Interviewer: The target is a DUF1802 family protein from Verrucomicrobiota, possibly a single domain of it: MAVFFKDWAVICEAIGQGEQDVILRKGGIHEGREGFSFKHEEFYLFPTLFHAQGDMVKAPWDELAPQLARGKAWELGDQVSIKYRCRVLKAETLTDWAEVQSLDSRHIWKEEIIRERFDWAGKGMSEGSIHVAYLKVEVLDEPLELHYEKSMGGCRSWLEMPL

The starting nanobody, numbered sequentially along its chain, is: QVQLVESGGGSVQAGGSLRLSCAASGYTGSIRNIAWFRQAPGKGDERVAVILTGIGLTNYADSVKGRFTISQDNAKNTVYLQMNSLKPEDTALYYCASKSRDSSGFDYDNWGQGTQVTVSS

Computed backbone of the complex, before any changes:
Amino acid sequence: MAVFFKDWAVICEAIGQGEQDVILRKGGIHEGREGFSFKHEEFYLFPTLFHAQGDMVKAPWDELAPQLARGKAWELGDQVSIKYRCRVLKAETLTDWAEVQSLDSRHIWKEEIIRERFDWAGKGMSEGSIHVAYLKVEVLDEPLELHYEKSMGGCRSWLEMPL
Amino acid sequence: QVQLVESGGGSVQAGGSLRLSCAASGYTGSIRNIAWFRQAPGKGDERVAVILTGIGLTNYADSVKGRFTISQDNAKNTVYLQMNSLKPEDTALYYCASKSRDSSGFDYDNWGQGTQVTVSS
């Protein structure tokens, strides 16, 4: 069983190009029993085509994002090219906004996006949290070519499937 | 192995321009990006510009944005740094570095020797 982590195509590319080495996910989000705690130490990056990703990333990545997203979600049978594999060097939940801000140079999200993820409950920064994974990336010698299936969709971060 | 050789440094008056070159040779197909760094006297290294060679995307430090332009000529395996509106604080040793598909994180695995840029008031 191969494990895939879903993130915006522009984020996957920033990680794969060595310009981002963290993943930041909204605090308090749960997927299944364990929630989103980076339960897998190794995974492929699965690019999602979120239409607004260009509005939420720093220049110059906002210029690339529309080309990657193409204005629509994956459709059944589309060829999804998996180019990158990650290993988690460390994972933690941060509750101090200053520590989160110190990561700004390690990712391409606009600060306001990360602030919203940190203050996920809307109760102010003293009660916020965010899940962080620190990554090492490997560029695959040959991309894995997948054909998009219904099982790959939905509002979840993790996919597991046979290769 | 990748080898990087810089050229184009020199002395110039404030407000002037210089164009630096970073010529890459060897196993250049593995390069993911090439960046220009500078080290001013008594200061740490600063990455001033980067180009993601496969996709052409560029990024700049705030200190040089709007004044410096990084570009590439893939036929010559060369990356350029056009430096305009130079200021005395731009005085530094400028060197290029490459990040290969095998490097981890923000580490660069090949470094040039550098070329001196001096900007007089």
């Amino acid at each position: 069983m191969a494990v895939f982590f879903k993130d915006w195509a522009v984020i996957c590319e920033a990680i794969g190009q060595g310009e981002q080495d963290v993943i930041l996910r909204k605090g308090g989000i749960h997927e299944g029993r364990e929630g989103f705690s980076f339960k897998h130490e190794e995974f492929y990056l699965f690019p999602t085509l979120f239409h607004a990703q260009g509005d939420m990333v720093k220049a110059p990545w906002d210029e690339l994002a529309p080309q990657l997203a193409r204005g629509k979600a994956w459709e059944l049978g589309d060829q999804v090219s998996i180019k990158y594999r990650c290993r988690v060097l460390k994972a933690e939940t941060l509750t101090d906004w200053a520590e989160v801000q110190s990561l700004d140079s390690r990712h391409i999200w606009k600060e306001e996006i990360i602030r919203e993820r940190f203050d996920w409950a809307g109760k102010g920064m003293s009660e916020g949290s965010i899940h962080v994974a620190y990554l090492k990336v490997e560029v695959l010698d040959e991309p894995l070519e997948l054909h998009y299936e219904k099982s790959m969709g939905g509002c979840r971060s993790w996919l597991e499937m046979p290769l | 192995q990748v080898q990087l050789v810089e050229s184009g440094g020199g002395s110039v008056q404030a407000g002037g321009s210089l164009r630096l070159s970073c010529a890459a040779s060897g196993y250049t197909g593995s390069i993911r990006n090439i960046a220009w760094f500078r080290q001013a006297p008594g200061k740490g290294d600063e990455r001033v510009a980067v180009i993601l060679t496969g996709i052409g995307l560029t990024n700049y430090a705030d200190s040089v944005k709007g004044r410096f332009t990084i570009s590439q000529d893939n036929a010559k395996n060369t990356v350029y740094l056009q430096m305009n509106s130079l200021k005395p604080e731009d005085t530094a040793l400028y060197y290029c570095a490459s990040k290969s598909r095998d490097s981890s994180g923000f580490d660069y695995d090949n470094w040039g020797q550098g070329t001196q840029v001096t900007v007089s008031s």

Designer: All the structures and binding outcomes here come from computer prediction rather than measurement.

Interviewer: What does I55G, in the binder's CDR2, do?

Designer: The design ranks far lower. I55 rests against Q17 in a target helix, and with glycine the binder has no reliable placement. Removing the side chain probably costs that contact and loosens the loop.

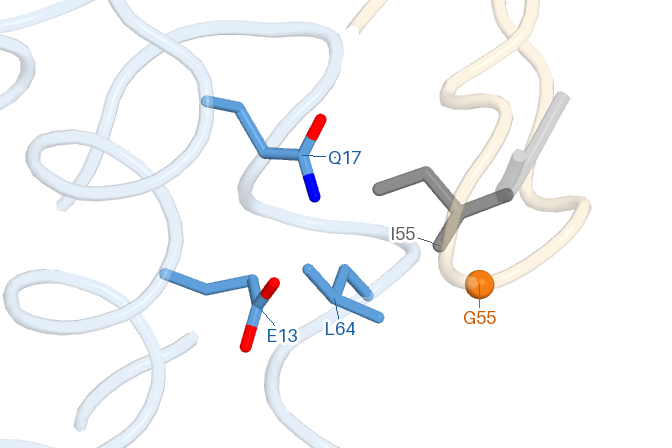
I55G near target E13, Q17 and L64, with the old side chain gray, the new one orange and target residues blue, as in all close-ups. Only one of the repeated predictions is pictured each time, with dashes for its possible hydrogen bonds; some don't hold up in repeat predictions, and the text doesn't count them.

Interviewer: How about T58F in CDR2 with F106Y in CDR3?

Designer: Predicted binding is greatly reduced. T58 only grazes target P60, while F106 lies against target E19, Q20, D21 and R106. Added bulk or a poorly accommodated hydroxyl could be responsible, but the new complex is too uncertain to tell.

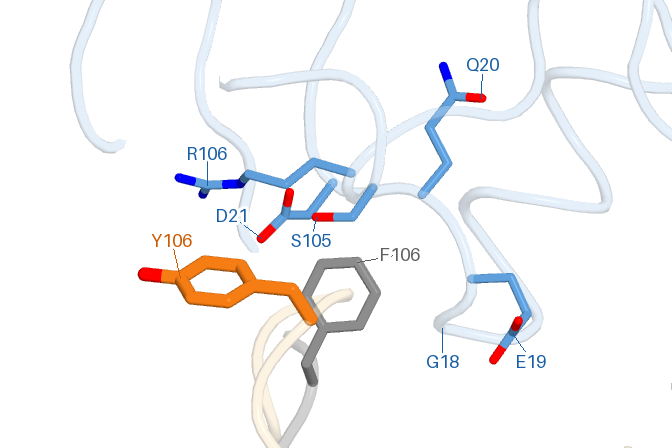
F106Y beside target E19, Q20, D21 and R106.

Interviewer: And S103T with G105N, both in CDR3?

Designer: That is a poorer predicted binder. S103 brushes target V137, and G105 brushes target G18 and D21. Both replacements are larger and may crowd the loop, though no dependable binding position emerges to show it.

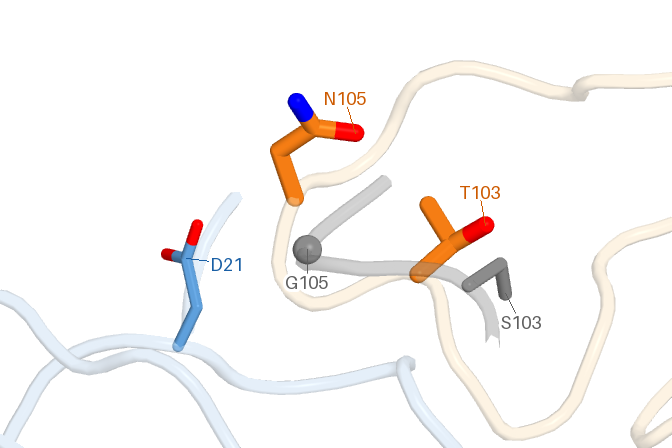
G105N and S103T, with target D21.

Interviewer: What happens when F106Y is paired with L52S in CDR2?

Designer: The pair is predicted to be strongly deleterious. L52 spans target Q17, E19 and W61, which a small polar serine would struggle to do, and the binder's placement becomes uncertain. Both designs containing Y106 rank far lower, but neither isolates it.

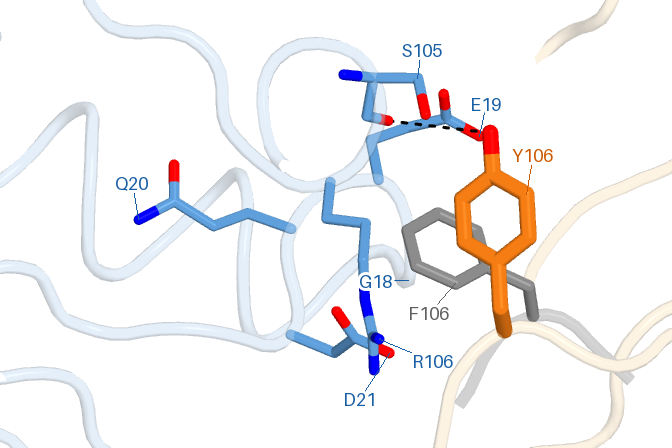
F106Y in this pairing, near target E19, Q20, D21 and R106.

Interviewer: What about L52F and L57R, together in CDR2?

Designer: This ranks far below the baseline, which is still the starting design. Both leucines touch target W61, and L57 also covers P60. A rigid ring and a long charged chain may fit that nonpolar patch badly, though the prediction offers no trustworthy arrangement to inspect.

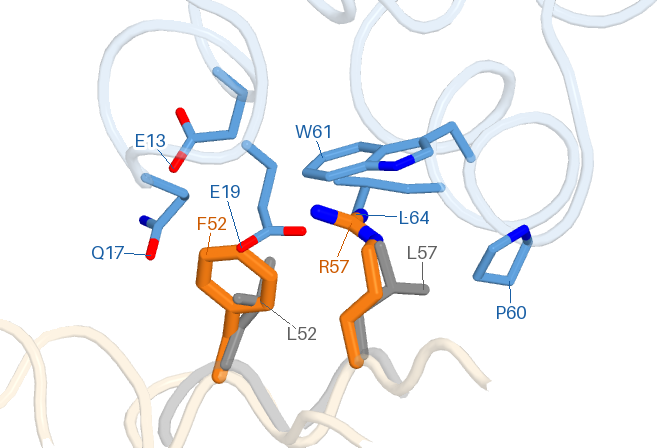
L52F and L57R laid onto the earlier pose, near target Q17, E19, P60 and W61.

Interviewer: Next is R32I in CDR1 with F106I in CDR3.

Designer: Predicted binding is improved, and this becomes the baseline. R32 hydrogen bonds to the backbone of target G16 and touches V139, whereas I32 leans on Q17. I106 keeps the phenylalanine's neighbors, so an aromatic ring appears unnecessary there. Binder N33 trades its hydrogen bond to the target's Q17 backbone for one to E19, and binder K99 settles against target G18. Neither change can be credited alone.

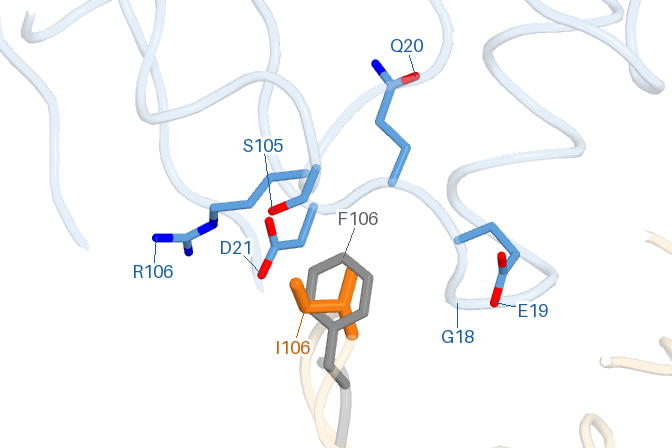
F106I against target E19, Q20, D21 and R106.

Interviewer: From there, what do L52E and I106V do?

Designer: They make a much poorer predicted binder, with no settled position on the target. Glutamate at binder position 52 would put a negative charge near target E19, and valine shortens the side chain reaching toward target E19 through D21. Repulsion and lost contact are both plausible.

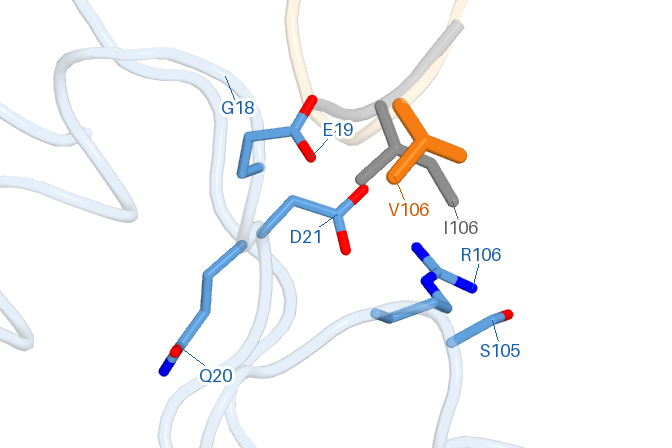
I106V laid onto the earlier pose, near target E19, Q20, D21 and R106.

Interviewer: And S104E alone, in CDR3?

Designer: It ranks lower. S104 sits against K136 on a target strand, so glutamate might seem a natural partner. Yet the modelled complex becomes unreliable, and the contacts do not explain why. A nearby opposite charge does not guarantee a salt bridge.

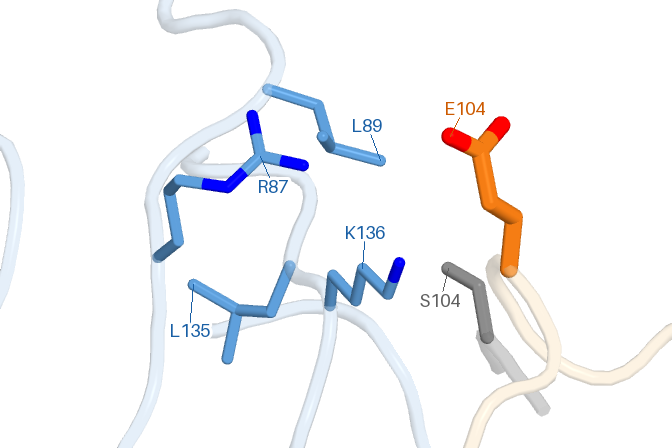
S104E near target R87, L135 and K136.

Interviewer: What about S104L with I106M?

Designer: Together they are predicted to be beneficial, and both join the baseline. L104 keeps the contact with target K136, perhaps suiting the nonpolar stem of that lysine. The flexible M106 stays against target E19, Q20 and D21 but leaves target R106. Binder N33 regains its bond to the Q17 backbone, while binder K99 loses a salt bridge with E19. Which change supplies the gain is unresolved.

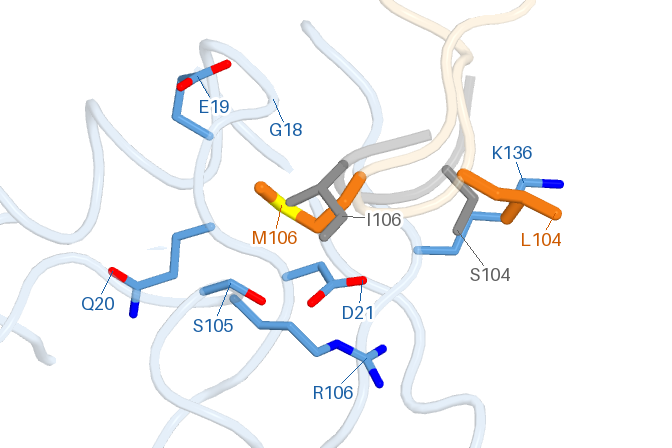
I106M and S104L, with target E19, Q20, D21, R106 and K136.

Interviewer: How does N59T in CDR2 fare with D102A in CDR3?

Designer: Predicted binding is reduced. T59 touches target P60 just as asparagine does, and binder position 102 has no lasting target contact before or after. Binder N33 loses its bond to the target's Q17 backbone, which may reflect a small shift, but the changed residues' own contacts give no explanation.

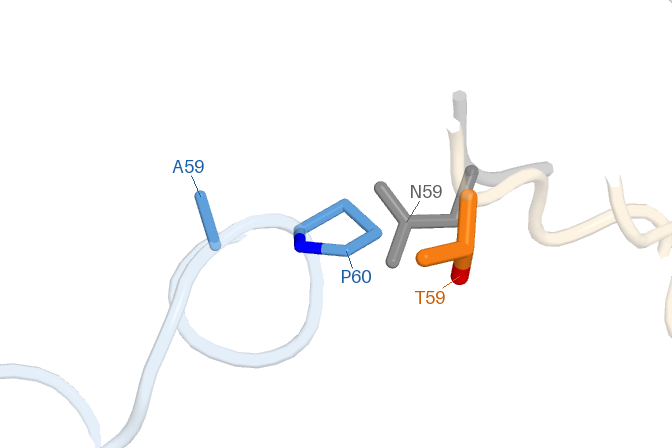
N59T beside target A59 and P60.

Interviewer: What does R101Y do in CDR3?

Designer: That design ranks much lower, although both side chains lie against target V139. In the starting design, arginine also bonds to the target backbone and pairs with D141, so its reach and charge may matter. Those bonds are not evident in the current baseline, however, so this is tentative.

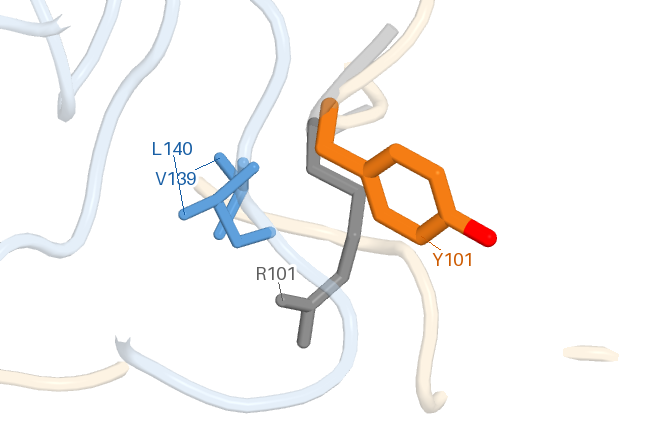
R101Y beside target V139 and L140.

Interviewer: And G105D with Y108E, also in CDR3?

Designer: The combination is predicted to be highly deleterious. G105 lightly contacts target G18, D21 and L135, and Y108 skims target E19. Each change brings a negative charge toward an acidic residue, which could explain why the binder no longer finds a clear position.

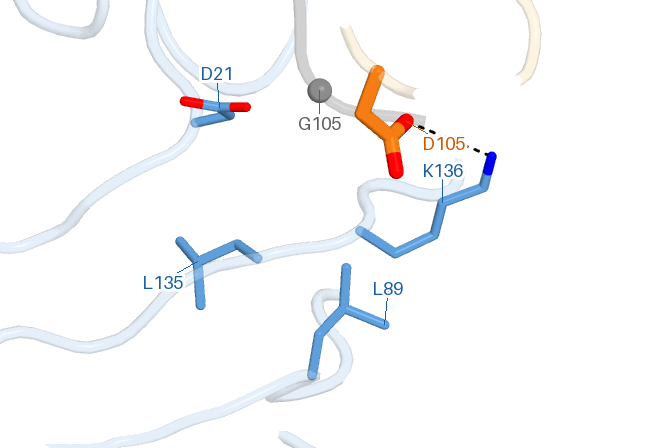
G105D near target D21, L135 and K136.

Interviewer: What about G105A by itself?

Designer: Predicted binding is sharply reduced. Alanine loses the glycine's light contacts, and the return of the salt bridge between binder K99 and target E19 does not compensate. Since one methyl group is enough, I infer that the loop needs glycine's small size or backbone freedom. That also fits the designs carrying asparagine and aspartate here.

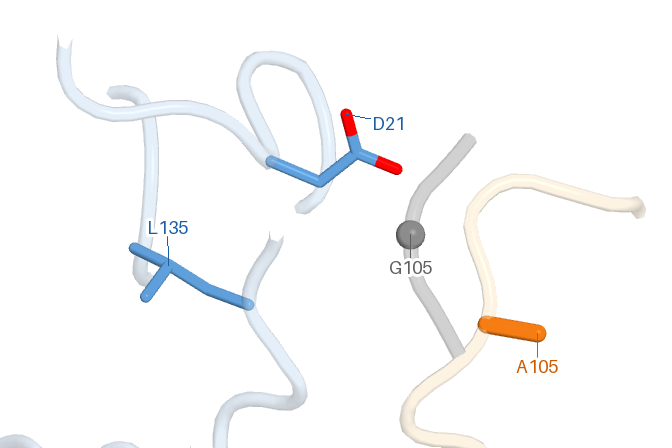
G105A near target D21 and L135.

Interviewer: How do V50Y in CDR2 and K99N in CDR3 fare?

Designer: They rank far below the baseline, and the docking is uncertain. V50 sits at the fringe of target E19, where tyrosine may be too bulky. K99 hydrogen bonds to the backbone of target G18, which the shorter asparagine may not reach.

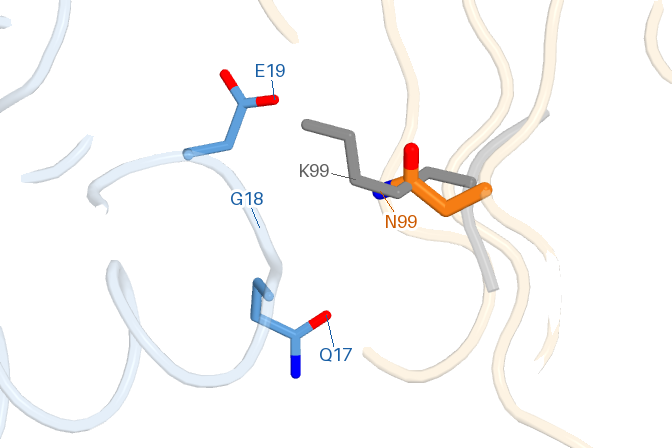
K99N laid onto the earlier pose, near target Q17, G18 and E19.

Interviewer: And K99S alone?

Designer: It too is a far poorer predicted binder, without a credible placement. This isolates position 99. Serine and asparagine are both short and neutral, suggesting that lysine's length and positive charge suit target G18 and the acidic E19 beside it.

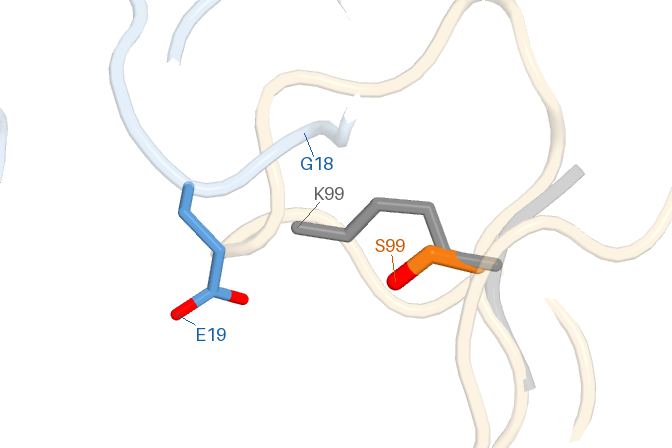
K99S laid onto the earlier pose, near target G18 and E19.

Interviewer: What does S103D do in CDR3?

Designer: Predicted binding is greatly improved, and the change is kept. Where serine only brushes target V137, aspartate forms a salt bridge with target R87, rests against K136 with a hydrogen bond involving backbone, and pairs its backbone with V137. Binder R101 and L104 gain backbone-to-backbone bonds with V139 and V137 respectively, and L104 leaves K136. The salt bridge seems to hold CDR3 along the target strand, something the neutral threonine tried earlier could not do through charge. The gain comes despite binder D102 approaching the like-charged target E138.

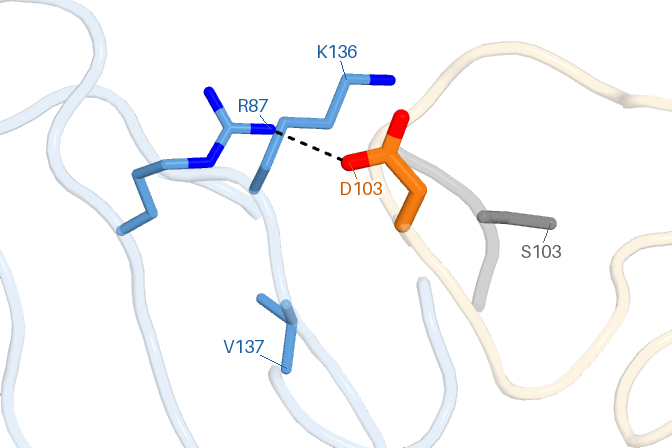
S103D with target R87, K136 and V137, the old binder laid onto the new pose.

Interviewer: Which design is best overall?

Designer: That one, carrying R32I, S103D, S104L and F106M. It ranks far higher than the start, and its interface is predicted with confidence: QVQLVESGGGSVQAGGSLRLSCAASGYTGSIINIAWFRQAPGKGDERVAVILTGIGLTNYADSVKGRFTISQDNAKNTVYLQMNSLKPEDTALYYCASKSRDDLGMDYDNWGQGTQVTVSS

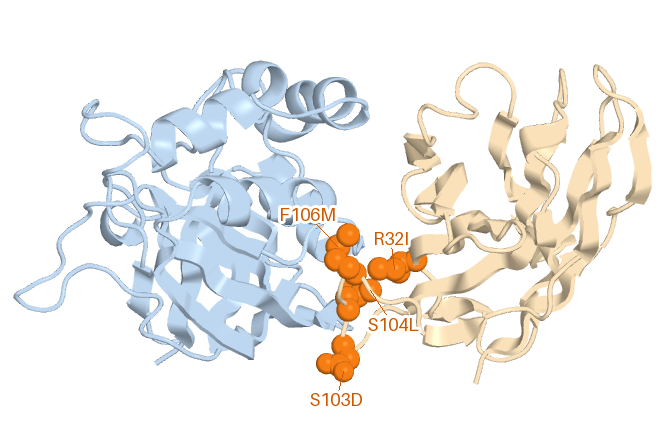
The final complex, with the target pale blue, the binder pale orange and side chains that differ from the start as orange spheres.

Interviewer: So what does this target want from a binder?

Designer: The predictions favor a CDR3 that runs along the target strand from K136 to V139, making backbone hydrogen bonds, with aspartate at binder position 103 to meet target R87. They favor keeping the binder's R101 against target V139, a long positive K99 at target G18, and glycine at 105. Leucine at 104 and a nonpolar methionine at 106, the latter against target E19 through D21 and R106, are favored as a pair.

Elsewhere, the best design covers target Q17, P60 and W61 with aliphatic side chains at binder positions 32, 52, 55 and 57, while N59 also touches P60. The acidic target E19 takes a hydrogen bond from binder N33 and a salt bridge from framework R47, though neither position is varied here.

The predictions argue against stripping the side chain from binder I55, shortening K99, putting tyrosine at 101 or adding a side chain at 105. From paired changes, they also caution against replacing the CDR2 leucines, using tyrosine at 106 or placing acids near target E19 and D21. Charge appears to need precise placement: aspartate at binder position 103 is strongly favored, while glutamate one position along is disfavored.